Editing a minibinder against a DUF1801 protein

A tyrosine, with a broad aromatic ring and a hydroxyl that can form hydrogen bonds, stands out on a mostly helical patch of the target, a DUF1801 domain-containing protein from Bacteroidota. The binder is a helical miniprotein of 92 residues.

Target sequence: MRPAPITVLEYLDRLPEERQQPMAWIRQLIRKHWPRIKEDMANGFPTYHMGGQALFAVSNQKNHITFYVLPPGLLSVFNQDLRTRNRGKSCVRFRKLHDEDLELIDRMVLYVGTIFALEPQGARKVERV

Starting binder sequence: MIEEVLDKLESKLTKKQRKEFEKIMKKNKKELEKMKEDEEFQEFLKNVEKVLEAFPNNPKIVFDVLLRFGYILAIHSDKKAKDFLKEFKKSI

The tyrosine is the target's Y111. Around it are nonpolar residues such as V77, F78, L110 and I115, the small polar T114, and the charged D81 and R107. All structures and changes in binding described here come from computer prediction, with no laboratory measurement behind them.

Each design is made from the best design so far and compared with it, and its edits carry forward only if it comes out ahead. Edits always refer to the binder. The starting design has no reliably modelled position on the target.

1. What does K80→Y do? It puts an aromatic ring in place of a loop lysine, whose contacts are unknown because the starting binder cannot be placed with confidence.

Result: The prediction is essentially unchanged, and the edit is dropped. The binder's position remains uncertain, so there are no contacts to interpret.

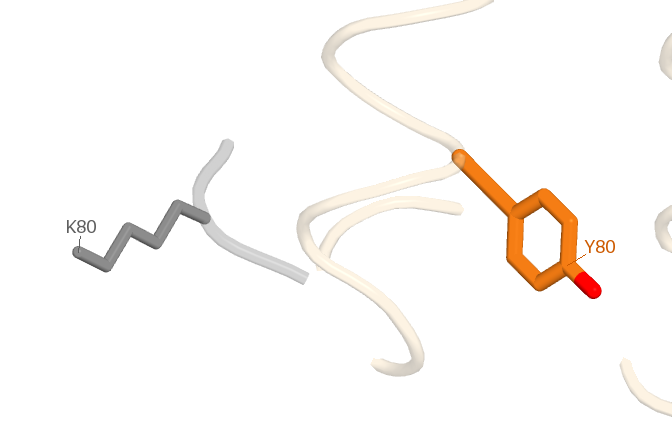
K80→Y, with the old binder laid onto the new pose and no target residue near enough to draw; close-ups show the old side chain in gray, the new one in orange and target residues in blue. Each close-up shows one of several predicted models, with close polar atoms joined by dashes; a bond that most other predictions lack is treated as absent in the text.

2. How does N47→S/R68→F fare? An asparagine in helix 3 shrinks, and an arginine in helix 4 becomes an uncharged ring. Neither old residue has a known partner.

Result: This design comes out behind in the prediction. It still has no dependable pose, and the effects of the two edits cannot be separated.

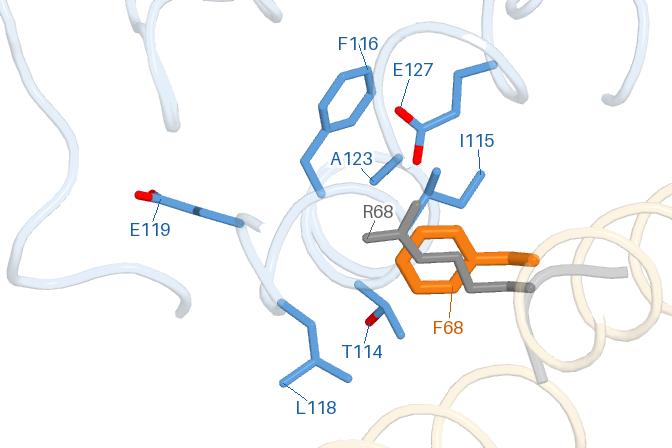
R68→F, with target residues including T114, I115, F116, L118 and E119.

3. What about E40→L/R68→Y? A glutamate in helix 3 becomes nonpolar while the same arginine becomes tyrosine, again with no established contacts to go on.

Result: The design is expected to be a weaker binder, and its placement stays unresolved. Both designs with a ring at 68 fall behind, which may mean that the position suits a flexible, positive side chain, though each carries a second edit.

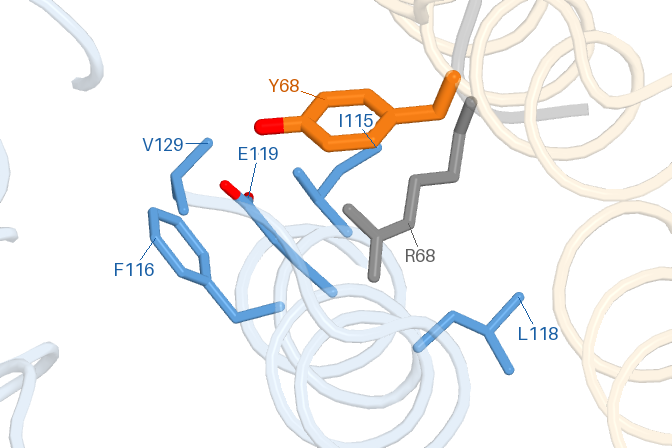
R68→Y, with target residues including I115, F116, L118 and E119.

4. What happens with F44→M? A rigid ring in helix 3, its contacts also unknown, gives way to a flexible nonpolar chain.

Result: A predicted loss, so F44 stays. The ring may fill space that methionine cannot, but without a trustworthy pose that is a guess.

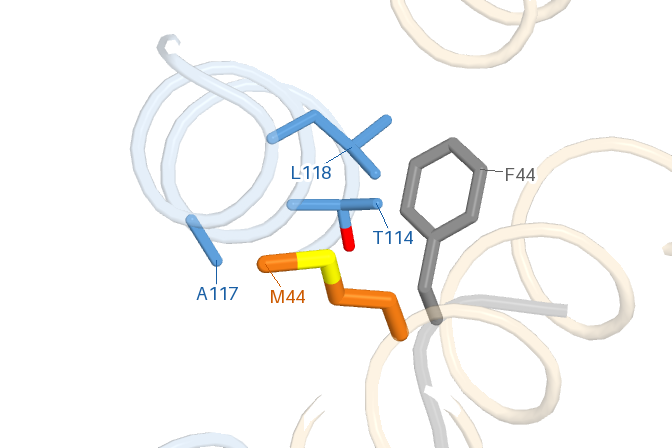
F44→M, with target residues T114, A117 and L118.

5. How does D64→N/I75→K change things? In helix 4, an aspartate becomes its neutral amide and an isoleucine becomes a lysine. Neither has a defined contact beforehand.

Result: The modelled interface improves, and both edits are kept. The binder now settles into a credible pose, with N64 hydrogen bonding to the target's Y111 and K75 just grazing the target's L118. A neutral amide is plausibly easier to bury beside a tyrosine than a charged carboxylate, although the gain belongs to the pair.

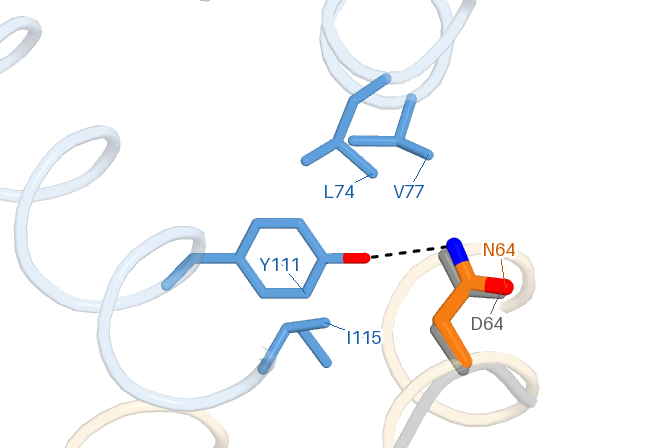
D64→N, with target residues L74, V77, Y111 and I115.

6. What follows from R68→K? In the best design so far, R68 rests against the target's I115, hydrogen bonds to that residue's backbone and forms a salt bridge with the target's E119. Lysine has the same charge on a smaller tip.

Result: The design is predicted to bind more tightly, and K68 carries forward. It retains those interactions and adds a hydrogen bond to the backbone of the target's A117. Elsewhere, the binder's K89 gains a salt bridge with the target's E127. The compact amine probably fits among the backbone carbonyls more easily than arginine's wide tip, and the rings tried earlier have no such amine to offer.

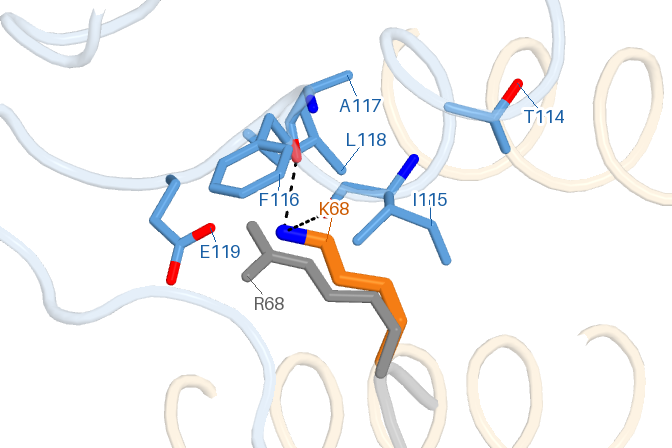
R68→K, with target residues including I115, A117 and E119.

7. Where does N64→S/K89→D lead? N64 hydrogen bonds to the target's Y111, while K89, in helix 5, lies against the target's E127 and pairs with its charge.

Result: The modelled interface deteriorates, and neither edit is kept. S64 still hydrogen bonds to Y111 and also nestles against it, whereas D89 has no lasting contact with the target. Reversing a charge near a glutamate could account for the loss, but the shorter side chain at 64 may contribute too.

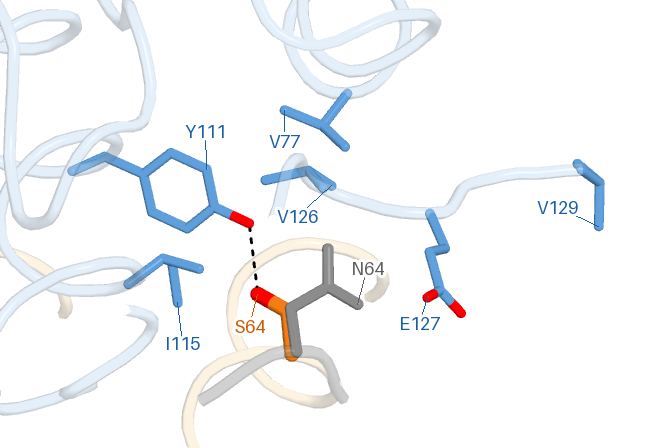
N64→S, with target residues including V77, Y111, I115 and E127.

8. And N47→S/N64→S? Two asparagines become serines: N47, which leans on the target's T114, and N64, the partner of the target's Y111.

Result: A large predicted loss. The contacts do not explain it, since S47 and S64 each touch and hydrogen bond to the same partner as before or, for S47, add that bond. Every design with serine at either position falls behind, so asparagine's extra reach may matter, but neither serine is tested alone.

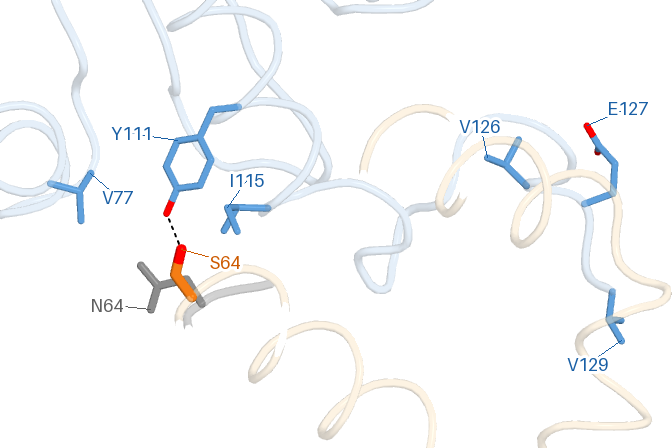
N64→S, with target residues including V77, Y111 and I115.

9. What is the effect of V51→I/S91→A? V51, in helix 3, sits against the target's L110, Y111 and T114, and the edit adds one carbon. S91, in helix 5, has no regular contact with the target.

Result: The pair comes out ahead in the prediction and is kept. I51 meets the same target residues, while A91 stays clear of the interface. Isoleucine may fill this largely nonpolar patch more snugly, and alanine may steady its helix, so either could be responsible. The salt bridge from the binder's K89 to the target's E127 disappears, which suggests that it is dispensable.

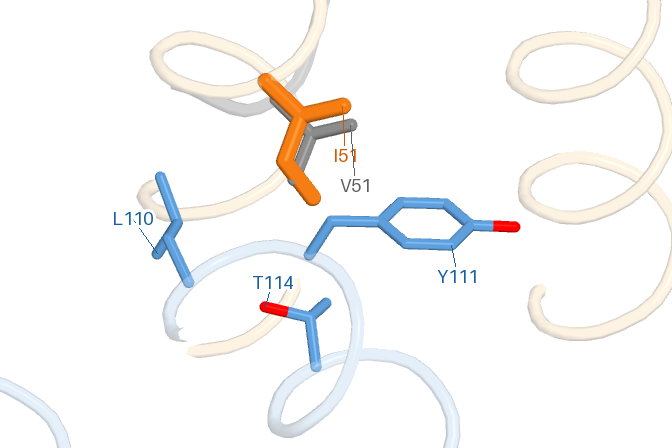
V51→I, with target residues L110, Y111 and T114.

10. Does D38→T matter? This aspartate lies in a binder loop and makes no consistent contact with the target. Threonine removes its charge.

Result: The design is expected to be a stronger binder, and T38 is kept. It makes no consistent contact either, so the interface offers no direct explanation. An effect on the loop's shape or on the binder's charge is possible.

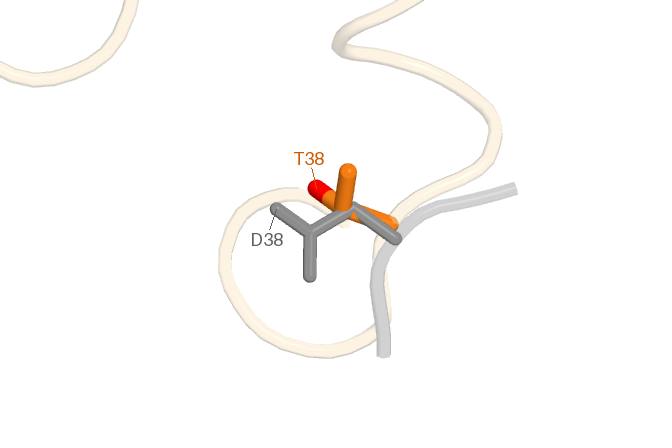
D38→T, with no target residue near enough to draw.

11. What comes of I72→V? The edit trims one carbon from a helix 4 residue that has no sustained contact with the target.

Result: The design is predicted to bind much more weakly. V72 now touches the target's L118, but elsewhere the binder's A54 loses its backbone hydrogen bond to the target's R107, and the binder's F55 parts from the target's D81. Isoleucine may support the helix packing that holds those distant residues in place.

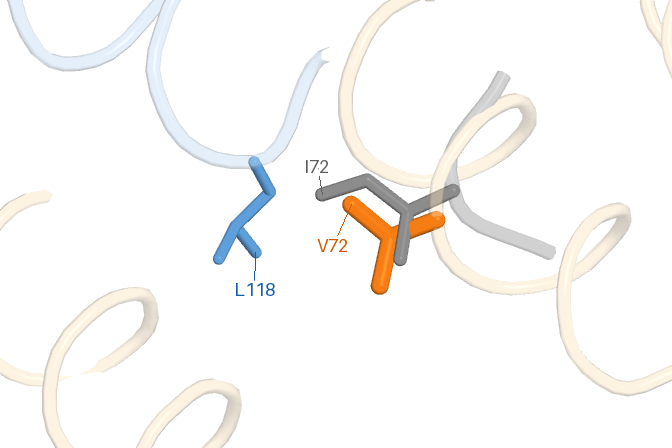
I72→V, with target residue L118.

12. How does E40→Q/I72→V compare? The same trimming is joined by a neutral amide in place of E40. Neither old residue engages the target persistently.

Result: It falls far behind in the prediction, and the binder can no longer be placed reliably. Valine at 72 is costly by itself, so this design says little about the glutamine's share.

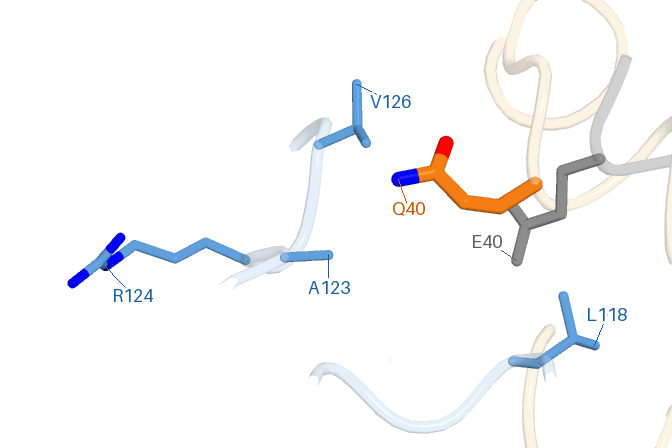
E40→Q, with target residues L118, A123, R124 and V126.

13. What does E40→Q/K60→G bring? E40 has no stable target partner, while K60, in helix 4, lies against the target's V77. Glycine removes that side chain altogether.

Result: The modelled interface deteriorates sharply, and the binder shifts on the target. Q40 only brushes the target's L118, G60 hardly reaches V77, and the binder's F55 loses touch with the target's D81. Glycine gives up lysine's nonpolar stem and tends to loosen helices, a plausible cause, though Q40 may also be involved.

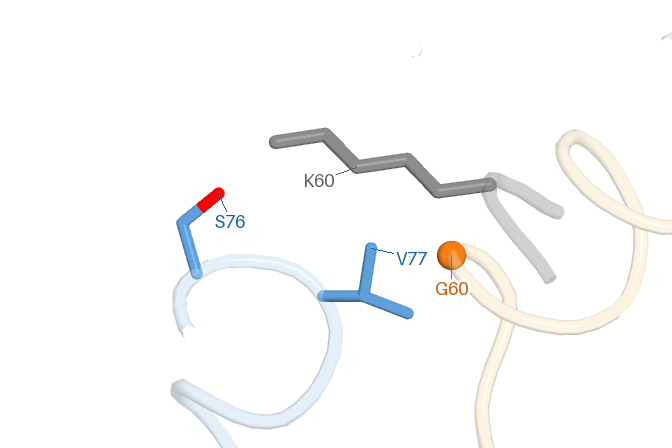
K60→G, with target residues S76 and V77.

14. What about H76→M? A histidine in helix 4, with no enduring target contact, becomes a flexible nonpolar residue.

Result: The design is expected to be a far weaker binder. M76 also stays off the target, yet the pose moves, bringing the binder's F44 against the target's L118 and the binder's L85 against the target's E127. Histidine may help set the binder's shape, and the new contacts evidently do not compensate for replacing it.

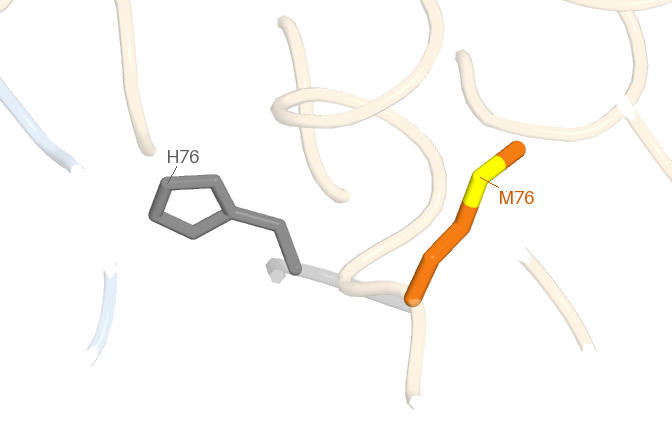
H76→M, with the old binder laid onto the new pose and no target residue near enough to draw.

15. What does E40→Q do alone? It removes a negative charge with little change in size, at a position with no steady partner on the target.

Result: The predicted loss is large, and the pose becomes uncertain. This edit could therefore have been enough to set back designs 12 and 13. Every replacement of E40 appears in a design that falls behind, so its charge may matter, though no contact shows how.

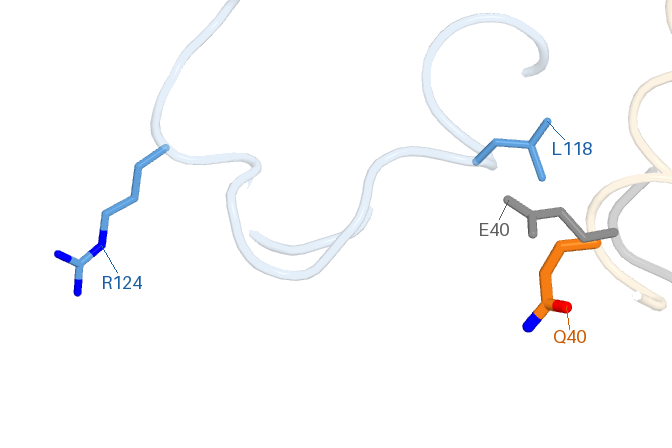
E40→Q, with target residues L118 and R124.

16. How does E20→V/K60→G turn out? E20, in helix 2, makes no regular contact with the target, and K60 rests on the target's V77.

Result: This design comes out well behind in the prediction. V20 stays away from the target, and G60 makes only glancing contact with the target's V77 and Y111. Both designs containing G60 suffer heavily, consistent with lost packing or a looser helix, but neither isolates it.

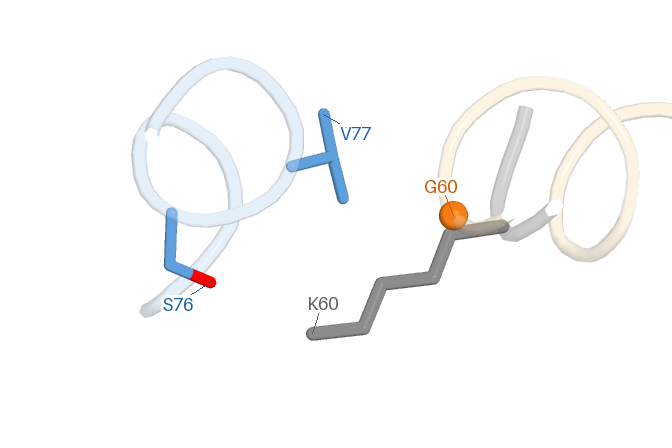
K60→G, with target residues S76 and V77.

The overall best is design 10, which carries D38→T/V51→I/D64→N/R68→K/I75→K/S91→A. It has a confidently modelled interface and is predicted to bind far more tightly than the starting design.

Final binder sequence: MIEEVLDKLESKLTKKQRKEFEKIMKKNKKELEKMKETEEFQEFLKNVEKILEAFPNNPKIVFNVLLKFGYILAKHSDKKAKDFLKEFKKAI

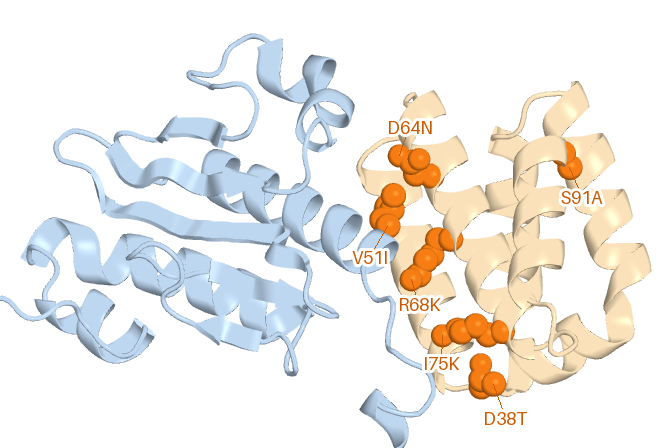
The final complex, with the target in pale blue, the binder in pale orange and the side chains that differ from the start as orange spheres.

What does this target want from a binder? The predictions favor nonpolar packing around its Y111. From helix 3 of the binder, I51 covers the target's L110, Y111 and T114, with F44 on T114, K50 on L110 and N47 on both. From helix 4, I61 meets the target's V77, F78 and Y111, and K60 lies on V77. Between these helices, the binder's aromatic F55 rests on the target's F78, D81 and R107. Several of these positions are never varied, so their support comes from the model alone.

The predictions also favor well-placed polar groups: a neutral amide at binder position 64 for the target's Y111, and a lysine at 68 that lies along the target's I115 and reaches the backbone of A117. The binder's A54 backbone hydrogen bonds to the target's R107, and the binder's N58 to the backbone of the target's V77.

On the evidence of combined edits, the predictions discourage rings at binder position 68, serine at 47 or 64, aspartate at 89 and glycine at 60. Single edits argue for keeping F44, for threonine over aspartate at 38, and strongly for retaining E40, I72 and H76, even though those three make no steady contact with the target.